Engineer: Which surface of the target, a DUF6883 domain-containing protein, does this 75-residue minibinder cover?

Target sequence: MSTPGNPKPLPPAGWFASGEIDRRKFDEYLLSPTHPEGKHKLRLWESIFGIGVGNGARLEQLIRNQVGGGVVSERAPREDTRRFGVLIEDFEGPSGRGPVLTAWASDHGDYRELKPRLVTALPVVK

Starting binder sequence: MLSPEERDRKLDEIERVLEERFGDPELAAFVWHYGRQSPFEGLTKDELRERIVRQLEASGQTDKVEAVKEVFEEQ

Computed backbone of the complex, before any changes:
Amino acid sequence: MSTPGNPKPLPPAGWFASGEIDRRKFDEYLLSPTHPEGKHKLRLWESIFGIGVGNGARLEQLIRNQVGGGVVSERAPREDTRRFGVLIEDFEGPSGRGPVLTAWASDHGDYRELKPRLVTALPVVK
Amino acid sequence: MLSPEERDRKLDEIERVLEERFGDPELAAFVWHYGRQSPFEGLTKDELRERIVRQLEASGQTDKVEAVKEVFEEQ
């Protein structure tokens, strides 16, 4: 719906700090040693930042505390769902620092009335 | 050098493969945004492939690495 050269206003990064984060995404997937795909993501979280098994609440808090300083981007929506990336360039974890990219979705476009939901978050390898 | 249109086509194809072939929509969304977060506008095809492969290898997702390479071989 947007035209080339006329970018839509992006939501402020602070909108993502109050977003919906399902704790199960962390404990049952991203930090899960037994999830067939999540165990690979756990390796990155643990080795880079020291965030491991059972630390879902801590990861949620760290993301909420730091996503407001991130760089927001948006891609073409999927049907009525807007899709965003927020890059936290210098994410600070318990035992390390580095970039983390978070992906978010919003089923409606008005950031003042609805919260985005976290799709996933992974450390970026340089 | 890849044009923005060519880059987006490759990222869309990788996203589709990761969603449909591997059943991992979270990784698919990540990789798409990752490929757009590159600070190097005008990356070559080989440079984009290498960055995505490195990201996948660092997380131990070697089964997906070959599929990504195939997307880039289909010029």

Analyst: It covers strands bearing arginines and hydrophobic side chains, the C-terminal tail, and a neighbouring helical region rich in charges. All structures and binding effects discussed here are computed, not measured.

Engineer: The first round changes binder Phe30, which rests against target Leu101 and Leu122, to Met. What happens?

Analyst: Computed binding goes down, so the starting design remains the current lead. Met keeps both leucines and reaches target Thr120 and Ala121, but a flexible chain may fill this site less well than a flat ring.

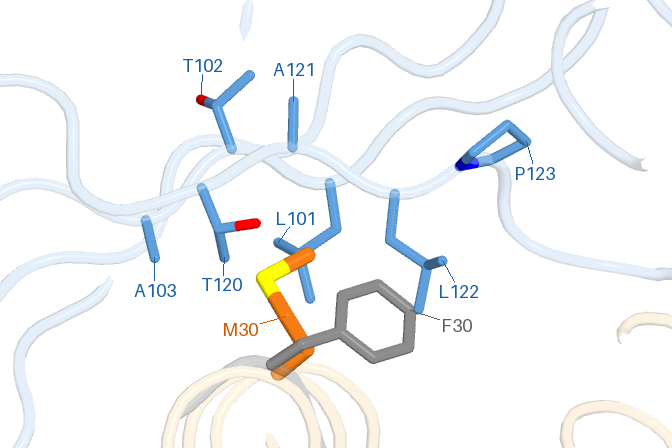
Binder Phe30 to Met near target Leu101 and Leu122, with the old side chain gray, the new one orange and target residues blue. In every panel, a dashed line is a polar contact in that particular model; only those that persist from model to model count as bonds in the text.

Engineer: What about Arg36 to Asn together with Ser59 to Leu? Binder Arg36 has no lasting target contact, while Ser59 touches target His40 and Leu44.

Analyst: Computed binding goes up, and both substitutions enter the current lead. Binder Leu59 lies against target Leu44 and Leu122. Covering that hydrophobic patch is a plausible reason, though the paired round cannot assign credit to either substitution.

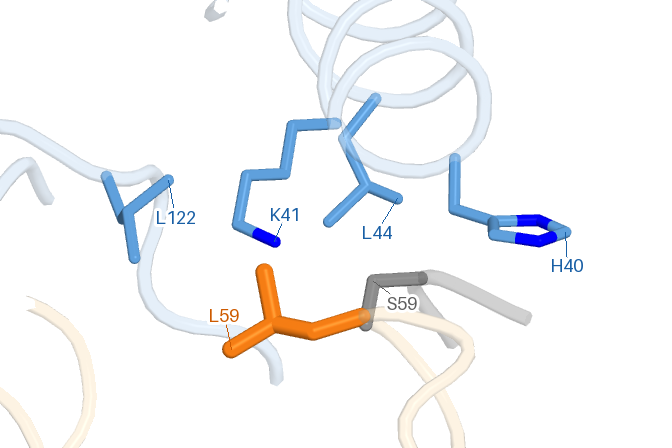
Binder Ser59 to Leu among target His40, Lys41, Leu44 and Leu122.

Engineer: Binder His33 sits against target Arg75, Phe84, Gly85 and Leu101, and hydrogen-bonds to the Phe84 backbone. How does His33 to Thr fare?

Analyst: It sends computed binding down. Of those partners, Thr retains only Leu101. It is probably too short to span the strands or reach the backbone as the ring does.

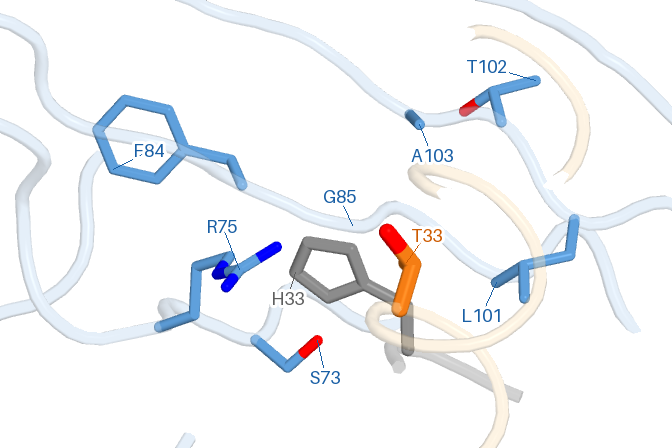
Binder His33 to Thr beside target Arg75, Phe84, Gly85 and Leu101.

Engineer: And binder Trp32 to Met? The tryptophan leans on target Arg75.

Analyst: Computed binding holds about steady, and the current lead keeps Trp. Met touches target Arg75 and Arg83, suggesting that a large ring is not essential beside these arginines.

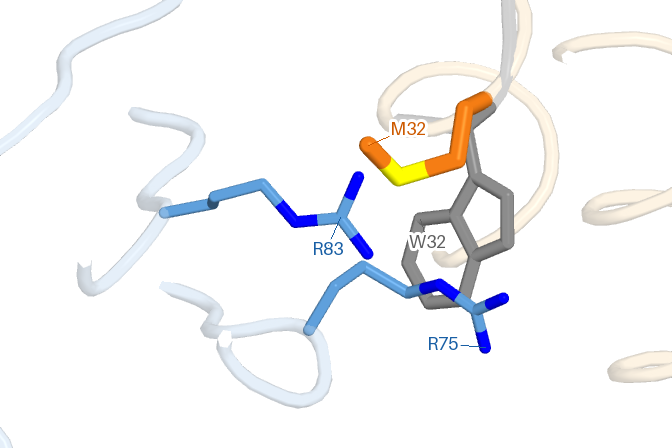
Binder Trp32 to Met with target Arg75 and Arg83.

Engineer: In the binder's third helix, Ala58 touches target Val125. What does Ala58 to Leu do?

Analyst: There is little change in computed binding, so Ala stays. Leu keeps Val125, reaches target Leu44 and hydrogen-bonds through its backbone to target Arg43. These added contacts bring no evident benefit.

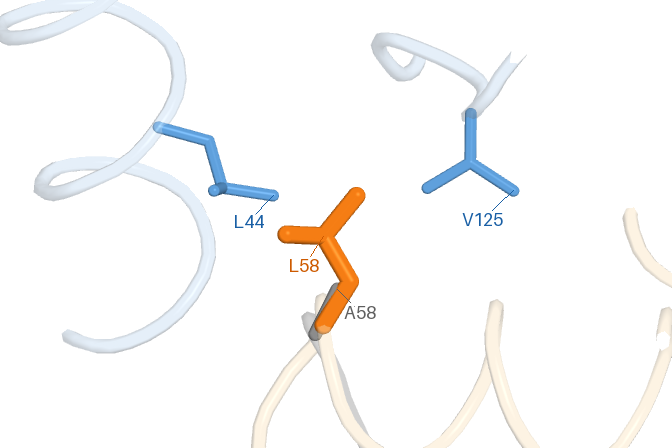
Binder Ala58 to Leu near target Leu44 and Val125.

Engineer: Binder Arg54 lies against Lys126 at the target's tip. What follows from Arg54 to Val?

Analyst: Computed binding is about the same, and the substitution is left behind. Val only grazes target Val125, so the contact with the terminal lysine seems to contribute little.

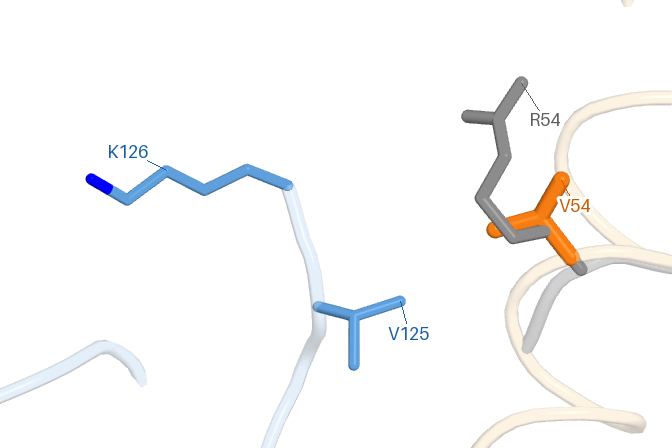
Binder Arg54 to Val beside target Val125 and Lys126.

Engineer: Back at the binder alanine touching target Val125, how about Ala58 to Asn?

Analyst: Down goes computed binding. Asn still meets Val125, but binder Gln55 loses its hydrogen bond to the backbone of target Pro123. A polar amide may suit this hydrophobic spot poorly and disturb its neighbour.

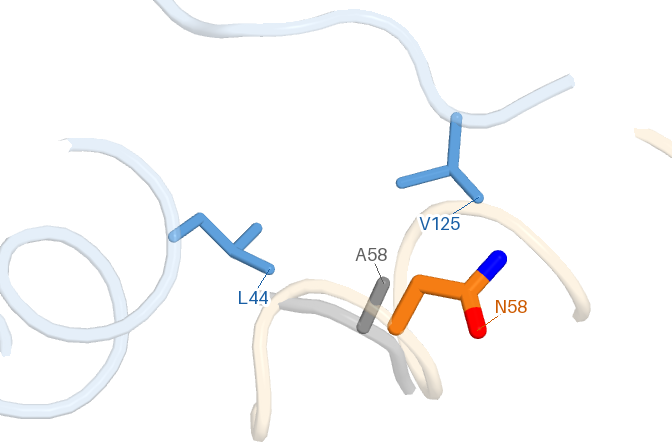
Binder Ala58 to Asn near target Leu44 and Val125.

Engineer: Binder His33 to Asp replaces the ring lying across target Arg75, Phe84, Gly85 and Leu101. What is the result?

Analyst: Computed binding goes down sharply. Asp forms a salt bridge with Arg75 but loses Phe84, including the backbone hydrogen bond, and binder Asp12 loses its own bridge to Arg75. Together with the Thr result, this suggests that histidine's shape and hydrogen bonding matter more here than complementary charge.

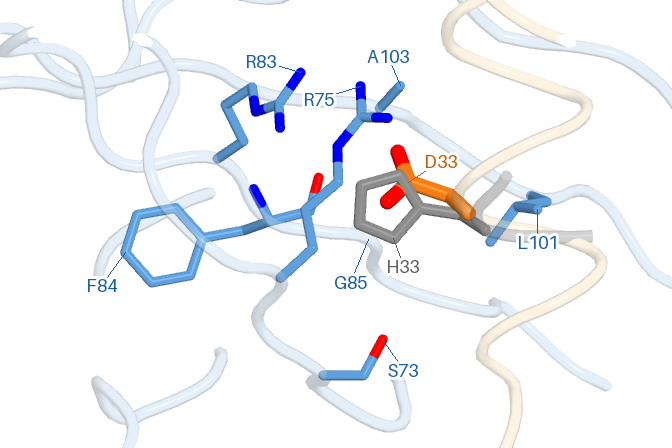
Binder His33 to Asp among target Arg75, Phe84, Gly85 and Leu101.

Engineer: Binder Gln55 hydrogen-bonds to the backbone of target Pro123 and Val125. What comes of Gln55 to Gly?

Analyst: That takes computed binding far down. Gly makes no stable target contact, so the target's tail probably loses an anchor. Glycine may also destabilize the binder's helix.

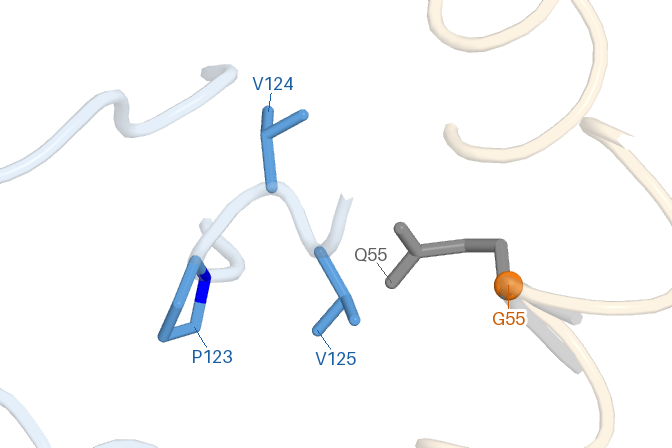
Binder Gln55 to Gly alongside target Pro123, Val124 and Val125.

Engineer: Suppose binder Phe30 to His comes with Trp32 to Glu. The Phe contacts target Leu101 and Leu122, and the Trp contacts target Arg75.

Analyst: Computed binding stays roughly level, and neither is kept. His retains both leucines, while Glu forms salt bridges with target Arg75 and Arg83. A flat ring may suffice at binder position 30, or a loss at one position may cancel a gain at the other.

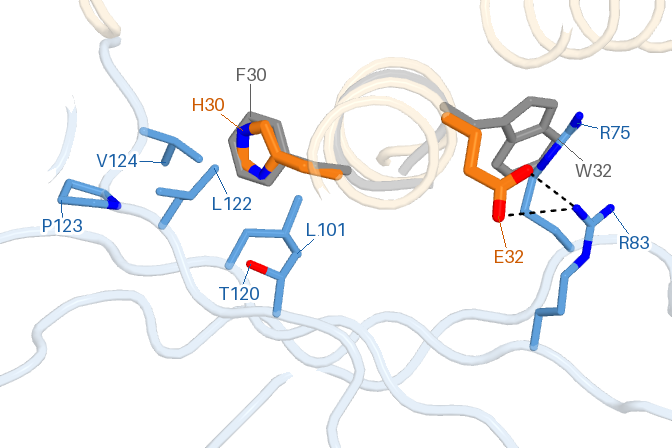
Binder Phe30 to His and Trp32 to Glu with target Arg75, Arg83, Leu101 and Leu122.

Engineer: Binder Glu26 makes a salt bridge with target Lys25 and touches target Val119. How does Glu26 to Phe turn out?

Analyst: Computed binding goes down a long way. Phe keeps Val119 but cannot pair with the lysine, and binder His33 loses its hydrogen bond to target Phe84. The missing charge pair is a likely cause.

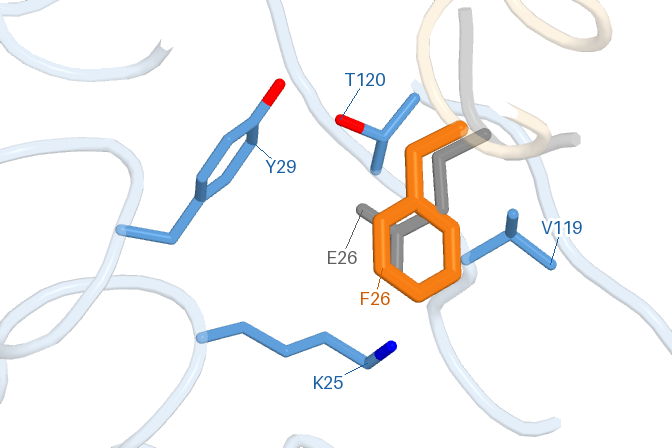
Binder Glu26 to Phe near target Lys25, Tyr29, Val119 and Thr120.

Engineer: What if binder Ala58, next to target Val125, becomes Val?

Analyst: Computed binding hardly moves, and Ala remains. Val touches target Leu44 as well as Val125. Given the Leu and Asn results, this position seems to accept nonpolar side chains without rewarding extra bulk.

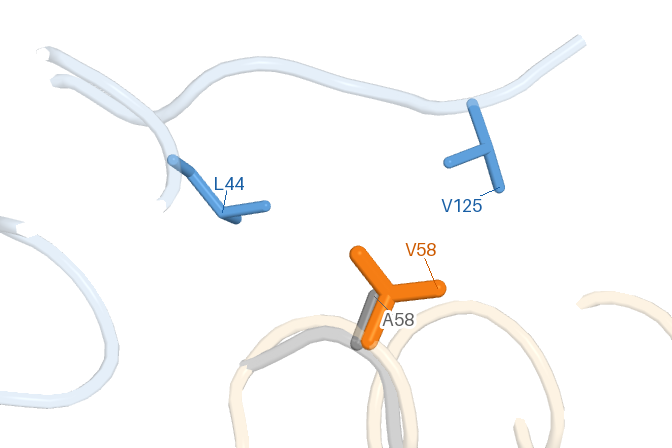
Binder Ala58 to Val near target Leu44 and Val125.

Engineer: Binder Tyr34 rests on target Val124. Where does Tyr34 to Phe leave things?

Analyst: With Phe, computed binding goes up, making this the current lead. The ring still meets Val124, and the unchanged contacts do not explain the gain. Possibly the hydroxyl is costly to bury beside a hydrophobic surface.

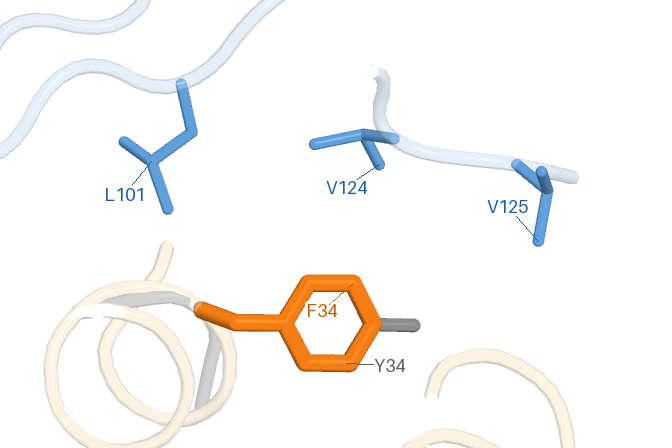
Binder Tyr34 to Phe beside target Leu101, Val124 and Val125.

Engineer: And binder Glu26 to Leu, replacing the side chain that pairs with target Lys25 and touches target Val119?

Analyst: It drives computed binding steeply down. Leu contacts target Tyr29 and Val119, but the salt bridge is gone. Neither an aromatic nor an aliphatic replacement makes up for it, which points to a need for negative charge here.

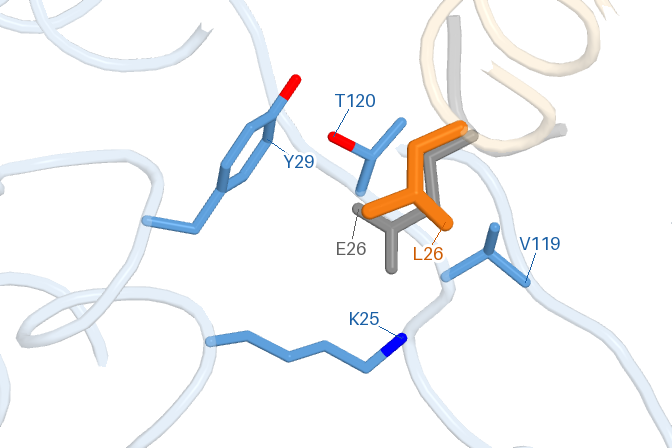
Binder Glu26 to Leu near target Lys25, Tyr29, Val119 and Thr120.

Engineer: In a binder loop, Gln61 hydrogen-bonds to target Glu37. What is predicted for Gln61 to Glu?

Analyst: Computed binding goes up, and Glu joins the current lead. It forms a salt bridge with target Lys41, which apparently outweighs having the like-charged Glu37 nearby. Binder Leu59 also trades its contact with target Leu44 for one with that lysine.

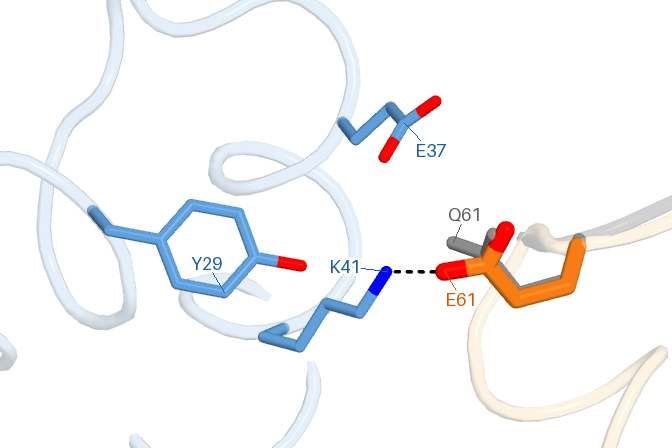
Binder Gln61 to Glu with target Tyr29, Glu37 and Lys41.

Engineer: How about Glu41 to Phe plus Arg54 to Lys in the binder? Its Glu41 sits in a loop with no persistent target contact, and its Arg54 now only brushes target Val125 and Lys126.

Analyst: The pair leaves computed binding essentially unchanged and is not carried forward. The Phe finds no steady partner, while the Lys hydrogen-bonds to the backbone of target Lys126. As with Val, binder position 54 appears to have little influence.

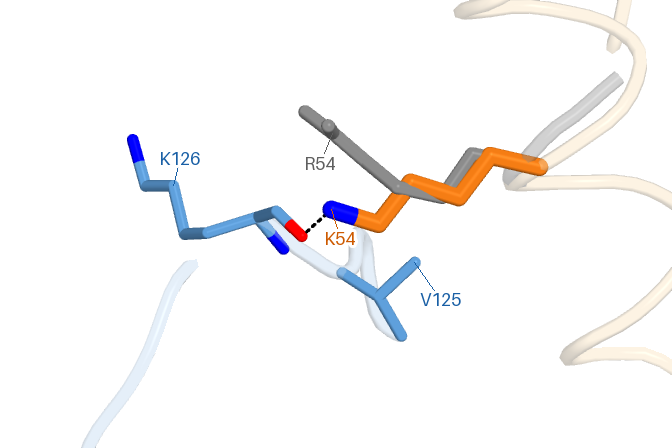
Binder Arg54 to Lys beside target Val125 and Lys126.

Engineer: Glu15, in the binder's first helix, forms salt bridges with target Arg75, Arg78 and Arg83. What does Glu15 to His bring?

Analyst: No appreciable shift in computed binding, so Glu stays. His lies against Arg75 and hydrogen-bonds to it. The lost bridges may be worth little if exposed to water, or the binder's neighbouring acids may be enough.

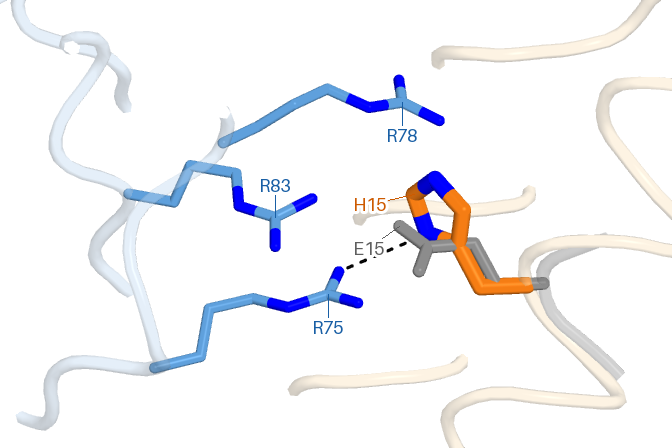
Binder Glu15 to His among target Arg75, Arg78 and Arg83.

Engineer: Which design comes out best overall?

Analyst: The one carrying Arg36 to Asn, Ser59 to Leu, Tyr34 to Phe and Gln61 to Glu. Its computed binding is far above that of the starting design, and its interface is predicted with confidence.

Final binder sequence: MLSPEERDRKLDEIERVLEERFGDPELAAFVWHFGNQSPFEGLTKDELRERIVRQLEALGETDKVEAVKEVFEEQ

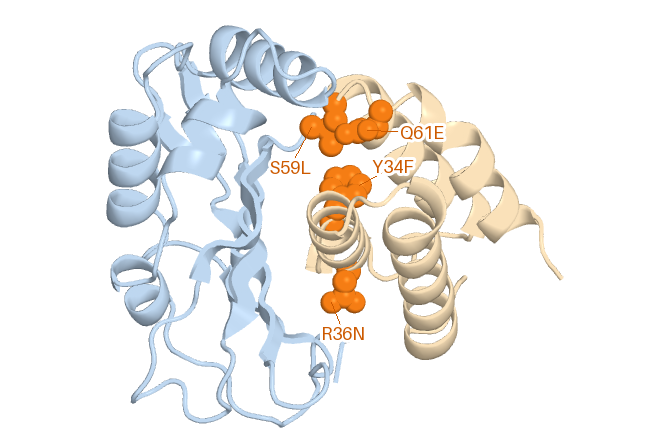
The whole final complex, with the target pale blue, the binder pale orange and the side chains that differ from the start as orange spheres.

Engineer: So what does this target want from a binder?

Analyst: The predictions favor a few precise polar anchors. Binder position 26 wants an acid facing target Lys25. Binder position 33 favors histidine lying across the strands and bonding to their backbone, and position 55 favors glutamine holding the backbone of the target's tail.

Around those anchors, they favor a ring at binder position 30 over target Leu101 and Leu122, Phe at 34 against target Val124, and Glu at 61 near target Lys41. Leu at binder position 59 also looks suitable, although its support comes only in combination with binder Asn36.

Binder positions 15, 32 and 54 tolerate the replacements tried, and 58 accepts Ala, Val or Leu. The predictions argue against hydrophobic replacements at 26, short side chains at 33, glycine at 55, methionine at 30 and asparagine at 58.